The target is the TIR domain of the Arabidopsis thaliana protein VARIATION IN COMPOUND TRIGGERED ROOT growth response.

Target sequence: WVYDVFLSFSGKDVRVTFRSHFLKELDRKLISAFRDNEIERSHSLWPDLEQAIKDSRIAVVVFSKNYASSSWCLNELLEIVNCNDKIIIPVFYGVDPSQVRYQIGEFGSIFEKTCKRQTEEVKNQWKKALTDVANMLGFDSAKWDDEAKMIEEIANDVLAKL

Starting binder sequence: MSRRLSHEELLAEARRVVAERFPEVGEDVIEEGMNSLDNMVDYLGGDPDRVIAEALEIIREMAARQ

A model of the two together, with the target as the first chain:
């Protein structure tokens, strides 16, 4: 592996919040994460991203309200679940895990809107990926009074699984 | 003295260019495309030319599916 962690997230929801703080915590613990500056300017974006996912030991997937509004995020999720031997840590950031697992409620409504422009095959692949990852042991922001403490514990879990 | 566009400024410029290039595409389609582009801006190194090119490709593909 080239990286310890690949972080899958909605930039719209968490780029300057969860992501910035989590990357600082990883740096403090000397955990390497794939960064946006690692993609070569002469390369196509998606193949380099696929390789970064394959080259990462652990995928941390941050489910947020607008994760499902991004076909980019949903396709990242597909690539992550299609990697053999990938350790996946779901983080439910301001979303109900059951809404992700079953694609219901507000999360489900957003997901269905995104799916309107997709084939039934792609929709079913995304549904399975969401369900599979949401059934894994992870972190739910609603169970934490202190986001900084949650972020520290996610980084500790990453360390334990390296 | 030139200014580097912020992440938000890049998205706004991409949205403007897409709306001009594809005037028949609805606001909901443009917003969905911009949500996907949001994640890509970081990977594109904040390069305006690459961001705009990717925005146009995203919307072109979405419009073809309508």
């Amino acid at each position: 592996w080239v990286y310890d962690v690949f972080l899958s997230f909605s930039g719209k929801d968490v780029r300057v919040t969860f992501r910035s703080h989590f990357l600082k915590e990883l740096d403090r613990k000397l955990i390497s994460a794939f960064r946006d500056n690692e993609i070569e300017r002469s390369h196509s974006l998606w193949p380099d991203l696929e390789q970064a996912i394959k080259d990462s030991r652990i995928a941390v997937v941050v489910f947020s309200k607008n994760y499902a509004s991004s076909s980019w995020c949903l396709n990242e999720l597909l690539e992550i679940v299609n990697c053999n031997d990938k350790i996946i840590i779901p983080v439910f950031y301001g979303v109900d895990p059951s809404q992700v697992r079953y694609q219901i409620g507000e999360f489900g409504s957003i997901f269905e809107k995104t799916c309107k422009r997709q084939t039934e095959e792609v929709k079913n692949q995304w549904k399975k990926a969401l369900t599979d990852v949401a059934n894994m042991l992870g972190f739910d922001s609603a169970k934490w009074d202190d986001e900084a403490k949650m972020i520290e514990e996610i980084a500790n879990d990453v360390l334990a699984k390296l | 003295m030139s200014r580097r566009l912020s992440h938000e400024e890049l998205l706004a410029e991409a949205r403007r260019v897409v709306a001009e290039r594809f005037p028949e595409v609805g606001e909901d389609v443009i917003e969905e495309g911009m949500n996907s582009l949001d994640n890509m801006v970081d990977y594109l190194g904040g390069d305006p030319d690459r961001v705009i090119a990717e925005a146009l490709e995203i919307i072109r593909e979405m419009a073809a599916r309508q």

All structures and binding outcomes here are computed predictions, and none comes from an experiment.

Does H7R/V29T/S36D/Y43K gain or lose affinity relative to the starting binder? Binder H7, V29 and S36 contact target R15, R117 and S71, respectively, while Y43 nestles among target F34, I39, L49 and W72.

It is predicted to lose affinity and is dropped. No reliable bound arrangement emerges. Lysine may suit the tyrosine's greasy surroundings poorly, though any of the substitutions could be responsible.

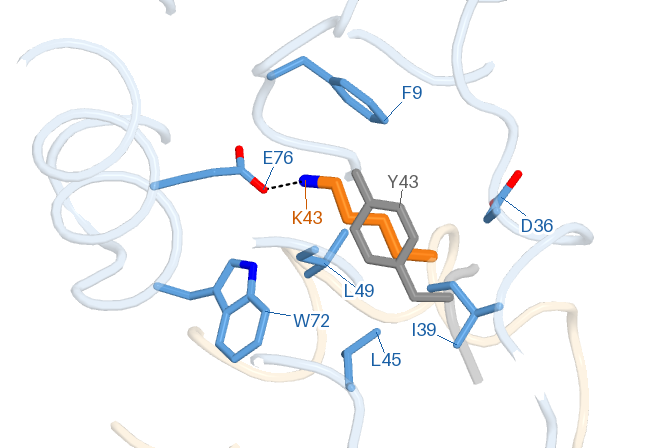
Binder Y43K near target I39, L49 and W72, with the old side chain gray, the new one orange and target residues blue. The close-ups each come from a single predicted structure, whose polar contacts are dashed; the text follows the consensus of the predictions, so the two can differ.

Is S36N a stronger binder, a weaker one, or no different? The serine hydrogen-bonds to target S71.

It is slightly stronger in the prediction and becomes the working design. Asparagine hydrogen-bonds to target S70, S71 and the W72 backbone, and rests against W72, probably helped by its longer reach.

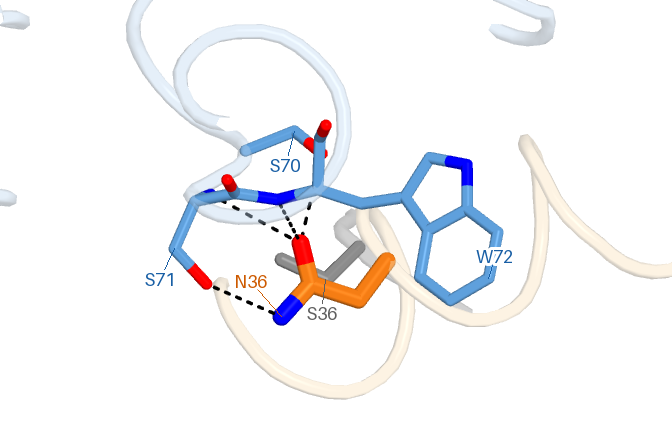
Binder S36N beside target S70, S71 and W72.

How does I58W alter recognition of the target? The isoleucine, on binder helix 3, has no lasting target contact.

Predicted recognition is about the same, so the isoleucine stays. Tryptophan only grazes target S71, apparently adding little.

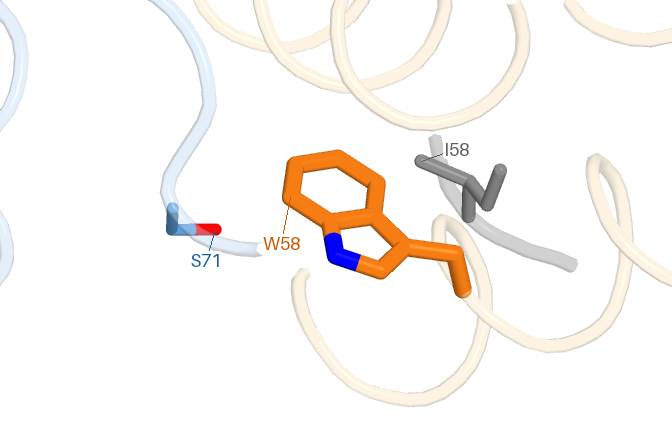
Binder I58W beside target S71.

Would D28E/N36D/N39S/D42L raise or lower affinity? Along binder helix 2, D28 and D42 form salt bridges with target R117 and R15, N36 bonds to target S70 through W72, and N39 to target G11 and S70.

Computed affinity falls, and the candidate is discarded. Without a dependable model of the complex, the cause remains open.

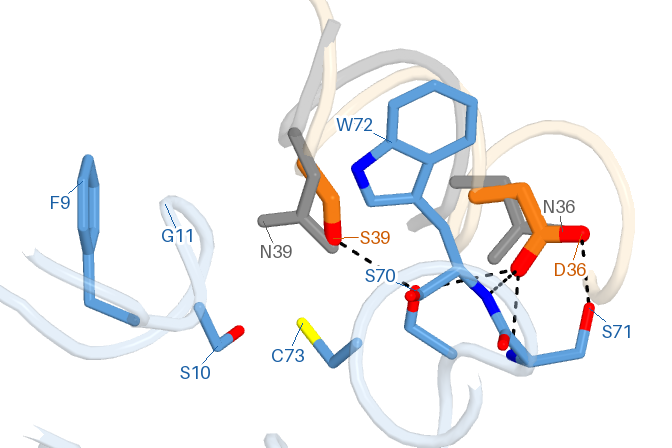
Binder N36D/N39S near target G11, S70, S71 and W72.

Where does G26A/E32D/D47N/M62R belong: stronger, weaker or unchanged? Binder E32 pairs with target R117, D47 and M62 brush target R41 and R117, and loop residue G26 has no steady partner.

Binding is predicted to be weaker, so nothing carries forward. The binder's placement is too uncertain to explain why.

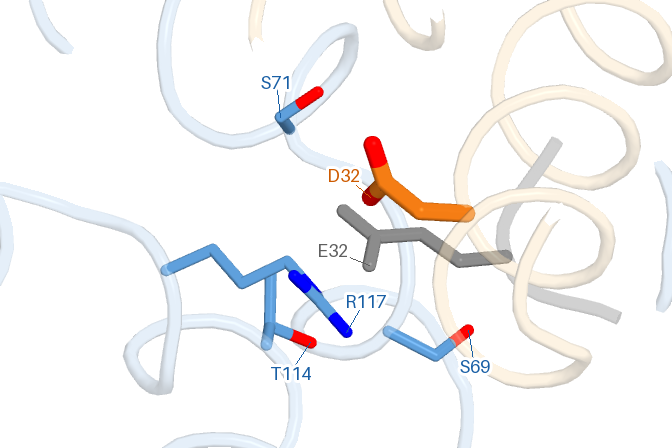
Binder E32D near target T114 and R117.

What does H7E/N39A/M40V/I58W do to recognition? Binder H7 touches target R15, N39 bonds to target G11 and S70, M40 lies against target L45 and W72, and I58 lacks a steady partner.

Predicted recognition improves, making this the working design. E7 and V40 keep their predecessors' partners, A39 touches target W72, and W58 skims target S71. Alanine gives up hydrogen bonds, but binder N35 and D38 gain bonds to the target backbone. Smaller side chains may let helix 2 settle better, although no substitution can be credited alone.

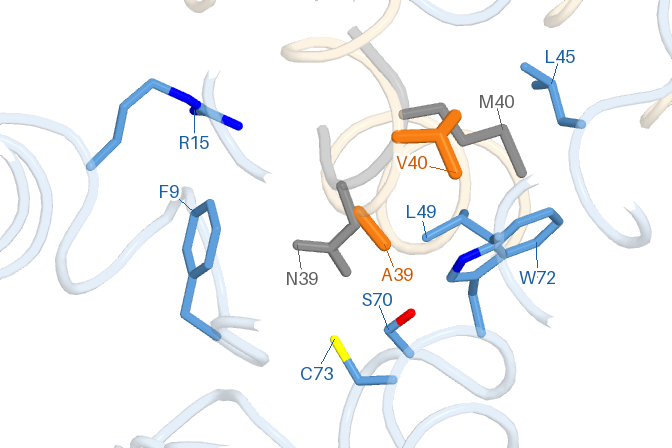
Binder N39A/M40V near target L45, S70 and W72.

Is affinity gained or lost with E32A/N36D/V41I/D42F? Binder E32 pairs with target R117, N36 bonds to target S70 through W72, V41 grazes target R15, and D42 contacts target R15 and R19.

Neither, by the prediction, and the working design stands. Binder D36 preserves the hydrogen bonds, and F42 reaches target F9 and L23. Binder positions 28 and 32 both lose their salt bridges to target R117, perhaps cancelling the added packing.

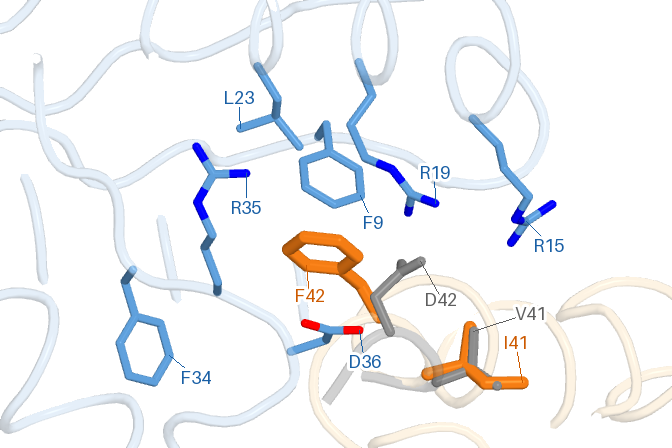
Binder V41I/D42F near target F9, R15, R19 and L23.

Should E7I/N35D/N36D/D38A be classed as stronger, weaker or unchanged? Binder E7 touches target R15, N35 bonds to target K12 and S69, and N36 to target S70 through W72. Binder D38 holds target G11, K12 and R15.

It is predicted to be far weaker and is set aside. No trustworthy complex emerges, but removing two acids near positively charged target R15 is a plausible cost.

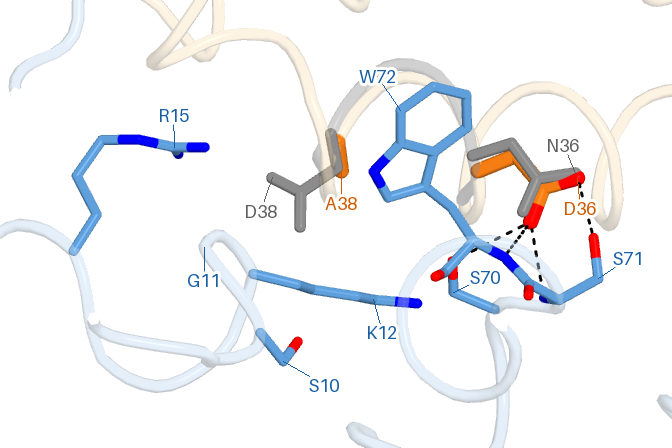
Binder N36D/D38A near target K12, R15, S70 and S71.

How does recognition respond to E32D/N36D/D42F/E54V? Binder E32 and D42 pair with target R117 and R15, N36 bonds to target S70 through W72, and E54 on helix 3 just reaches target L45.

Modelled recognition improves, and all four substitutions enter the working design. Binder D32 keeps the salt bridge and D36 the hydrogen bonds. F42 lies against target F9, R19, L23 and R35, V54 meets target L45, and binder E7 now pairs with target R15 and R19. Since N36D/D42F also appeared in a neutral candidate, the difference may lie in retaining an acid at 32 or adding nonpolar contact at 54.

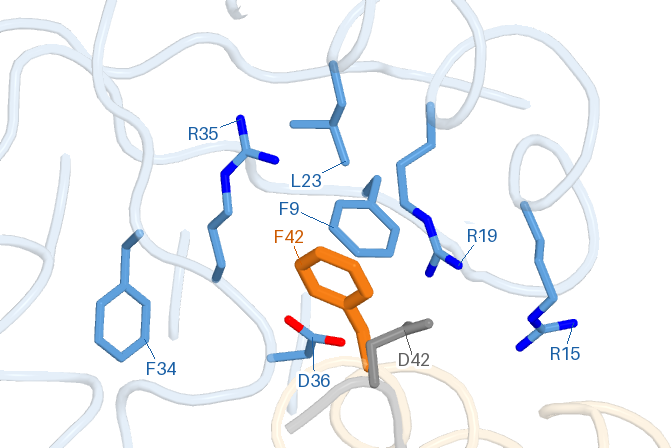
Binder D42F near target F9, R19, L23 and R35.

Does D32Y/F42K/L44F/R50E add affinity or cost it? Binder D32 pairs with target R117, F42 covers target F9 and L23, L44 touches target L45, and R50 bonds to the backbone of target I39 and E40.

Predicted affinity drops sharply, and the candidate is rejected. Its contacts are uncertain, but lysine near target R19 could be repelled, and glutamate cannot donate arginine's hydrogen bonds.

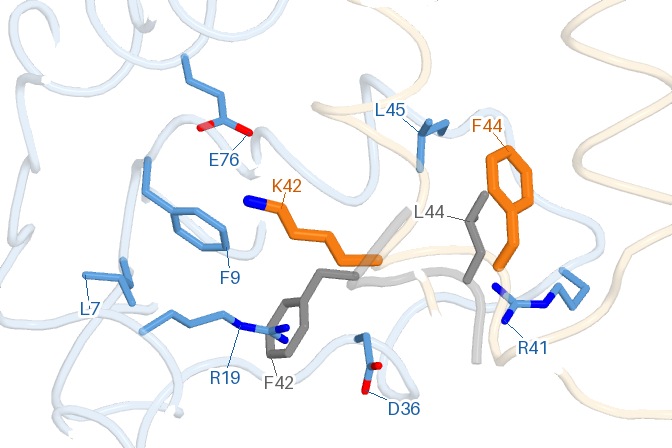
Binder F42K/L44F near target F9, R19 and L45.

Stronger, weaker or unchanged: which describes V29F? The valine, early in binder helix 2, only grazes target R117.

Weaker is the prediction, so valine stays. Phenylalanine leans on target R117, while binder D32 stops packing there and binder Y43 and D47 each lose a polar contact. The bulky ring may nudge the binder out of its better fit.

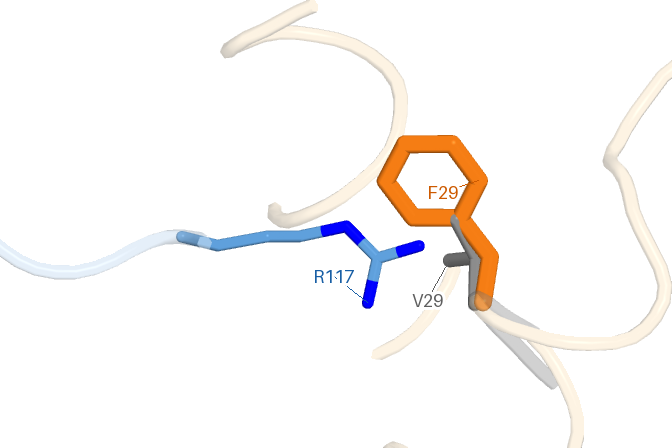
Binder V29F beside target R117.

How is recognition affected by V40F/L44F/G45Y/D49N? Binder V40 touches target L45 and W72, loop residues L44 and G45 meet target L45 and graze target D36, respectively, and D49 has no steady partner.

Computed recognition worsens, and the working design stands. F40 additionally reaches target L49, C73 and E76, but F44 and Y45 make only glancing contact, and N49 none that lasts. Binder E7 loses both salt bridges, suggesting that the added bulk shifts the binder.

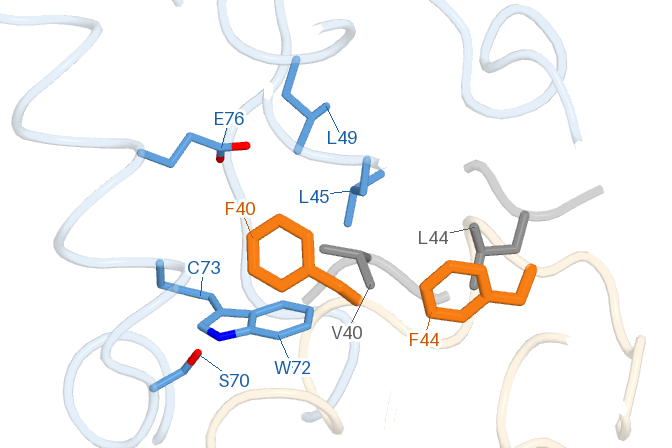
Binder V40F/L44F near target L45, L49 and W72.

Will affinity rise or fall with E13L/N35D/F42D/W58I? Binder E13 has no steady partner, N35 bonds to target K12 and S69, F42 covers target F9 and L23, and W58 now rests on target L45 and W72.

It falls steeply in the prediction, and the candidate is dropped. Binder D35 pairs with target K12, and D42 with target R15 and R19, which binder E7 no longer bridges. Position 42 loses target L23, and I58 hardly reaches its partners. The new salt bridges seem a poor trade for nonpolar packing.

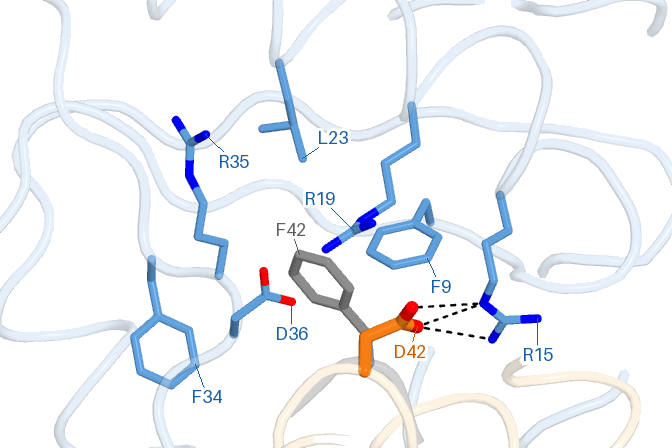
Binder F42D near target F9, R15, R19 and L23.

Does E7D/D36S/F42D/W58I count as stronger, weaker or unchanged? Binder E7 pairs with target R15 and R19, D36 bonds to target S70 through W72, F42 covers target F9 and L23, and W58 meets target L45 and W72.

It is modelled as far weaker and is not kept. Binder D7 loses target R19, S36 loses target S71, and D42 trades target F9 and L23 for salt bridges. I58 keeps both partners, so the shorter side chains elsewhere are likelier causes.

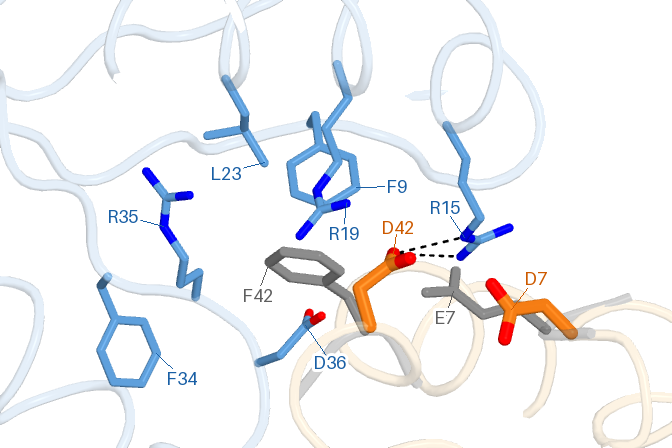
Binder E7D/F42D near target F9, R15 and R19.

What happens to recognition with V29I/D32S/A39S/V40M? Binder V29 brushes target R117, D32 pairs with it, A39 touches target W72, and V40 touches target L45 and W72.

Predicted recognition worsens, leaving the working design in place. I29 and M40 keep similar contacts and S39 adds a bond to target S70, but S32 loses the salt bridge and binder W58 loses its packing. Those losses probably outweigh the gain.

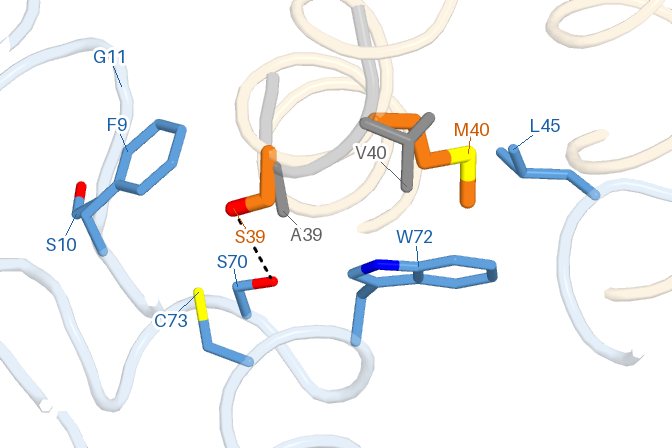
Binder A39S/V40M near target L45, S70 and W72.

Does E8Y/V29D/D32Q/D38Q gain or lose affinity? Binder E8 and V29 graze target R15 and R117, respectively, while D38 and D32 form salt bridges with those same arginines.

It loses a great deal of predicted affinity and is discarded. Y8 has no steady contact, and both glutamines forfeit their salt bridges, although Q38 still bonds to the target backbone. Binder D29 picks up target R117, apparently too little compensation when binder E7 also lets go of target R15.

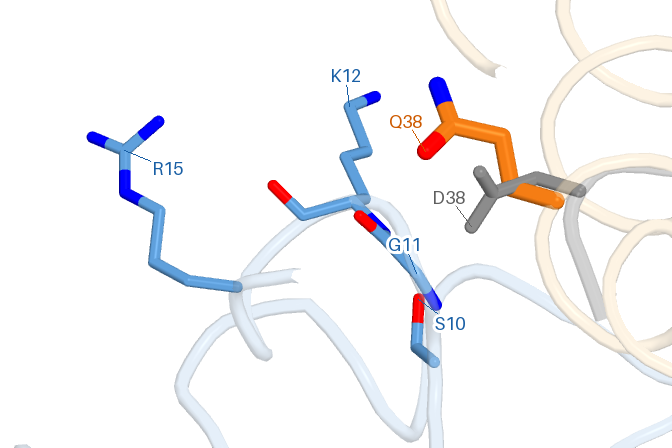
Binder D38Q near target G11, K12 and R15.

Is L11Q/V29D/F42W/Y43W stronger, weaker or much the same? Binder L11 and V29 skim target R15 and R117, and F42 covers target F9, R19, L23 and R35. Binder Y43 sits against target F34, I39 and L49 and bonds to the target L7 backbone.

Expected binding is far weaker, so it is passed over. Q11 has no lasting contact, D29 pairs with target R117, and W42 loses target R35. W43 touches more residues but lacks the backbone bond. The larger rings may fit less well, though their effect is not isolated.

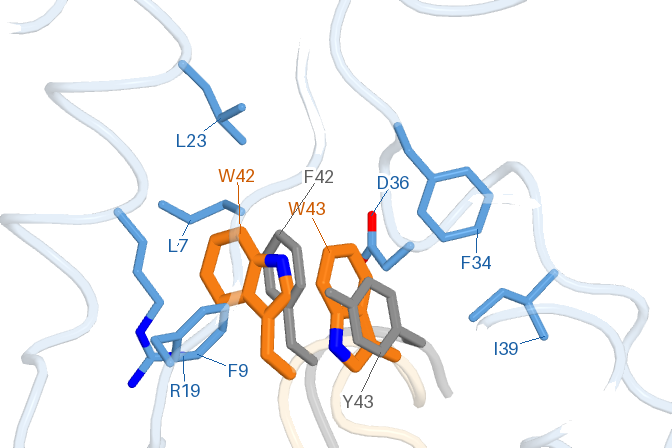
Binder F42W/Y43W near target L7, F9, L23 and F34.

How does V25A/D32A/V40N/Y43R change recognition? Binder V25 has no steady partner, D32 pairs with target R117, V40 touches target L45 and W72, and Y43 lies against target F34, I39 and L49.

Modelled recognition worsens greatly, and the candidate is rejected. A25 stays uninvolved, N40 bonds to target W72, and R43 pairs with target D36 and E76, but binder A32 and E7 lack the earlier salt bridges. Burying polar groups on a greasy surface probably adds a cost, since they must shed water.

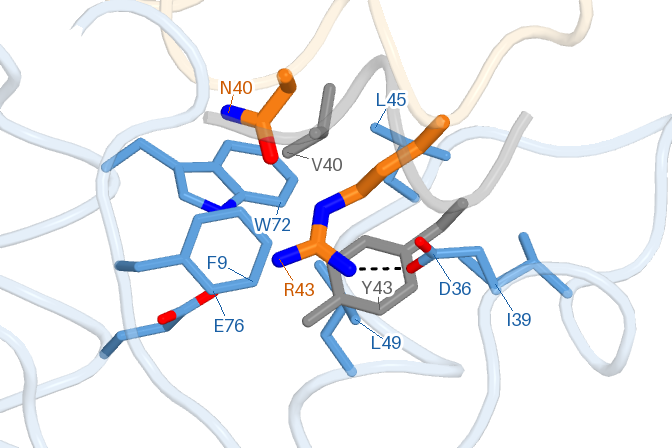
Binder V40N/Y43R near target D36, L45, W72 and E76.

Would E31Q/D32E/F42Q/R50L increase or reduce affinity? Binder E31 has no steady partner, D32 pairs with target R117, F42 covers target F9 and L23, and R50 bonds to the backbone of target I39 and E40.

Computed affinity is greatly reduced, and the working design stands. Q31 grazes target K12 and E32 keeps the salt bridge. Q42 bonds to target R19 but loses target L23 and R35, while leucine cannot replace arginine's hydrogen bonds. The losses at 42 and 50 are the likeliest causes.

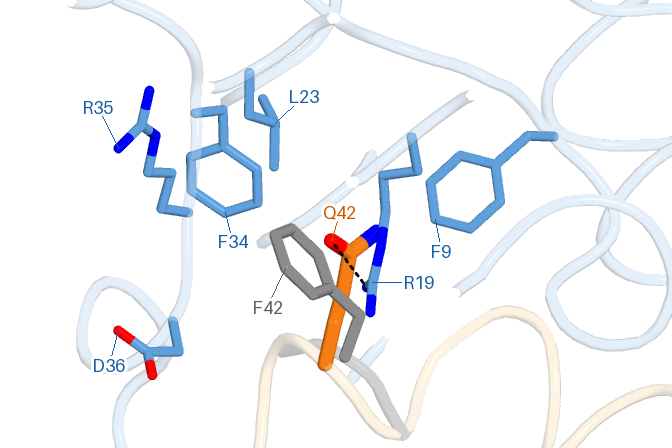
Binder F42Q near target F9, R19 and L23.

The best design overall carries H7E/E32D/S36D/N39A/M40V/D42F/E54V/I58W. It is predicted to bind far better than the starting binder, with moderate confidence in the modelled interface.

Final binder sequence: MSRRLSEEELLAEARRVVAERFPEVGEDVIEDGMNDLDAVVFYLGGDPDRVIAVALEWIREMAARQ

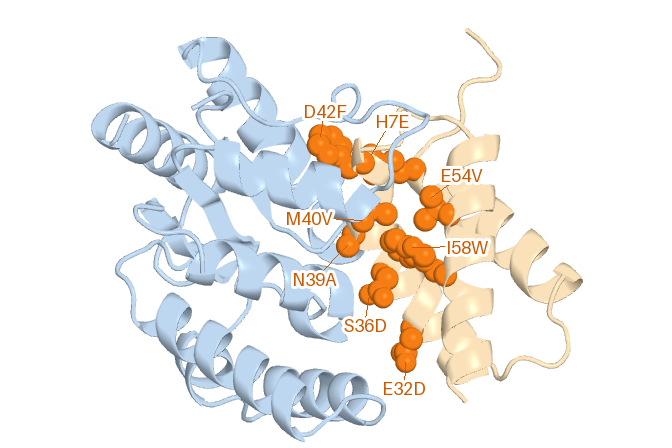
The final complex, with the target pale blue, the binder pale orange and side chains that differ from the start as orange spheres.

The predictions favor an interface carried by binder helix 2, with a nonpolar center: small A39 and V40 against target W72, F42 against target F9 and L23, and Y43 among target F34, I39 and L49. Binder L44, V54 and W58 add nonpolar cover around target L45. Around this center they favor acids at binder positions 7, 32 and 38 facing target R15, R19 and R117, hydrogen-bonding side chains at 35 and 36 for target S69 through W72, and arginine at 50 for the backbone of target I39 and E40.

They disfavor polar replacements at binder position 42, positive charge at 43, bulky rings at 29 or 40, and removing the acids that face the target's arginines, even when new contacts appear elsewhere. Most of these preferences are inferred from substitutions made together, so they support the overall pattern more firmly than any single choice.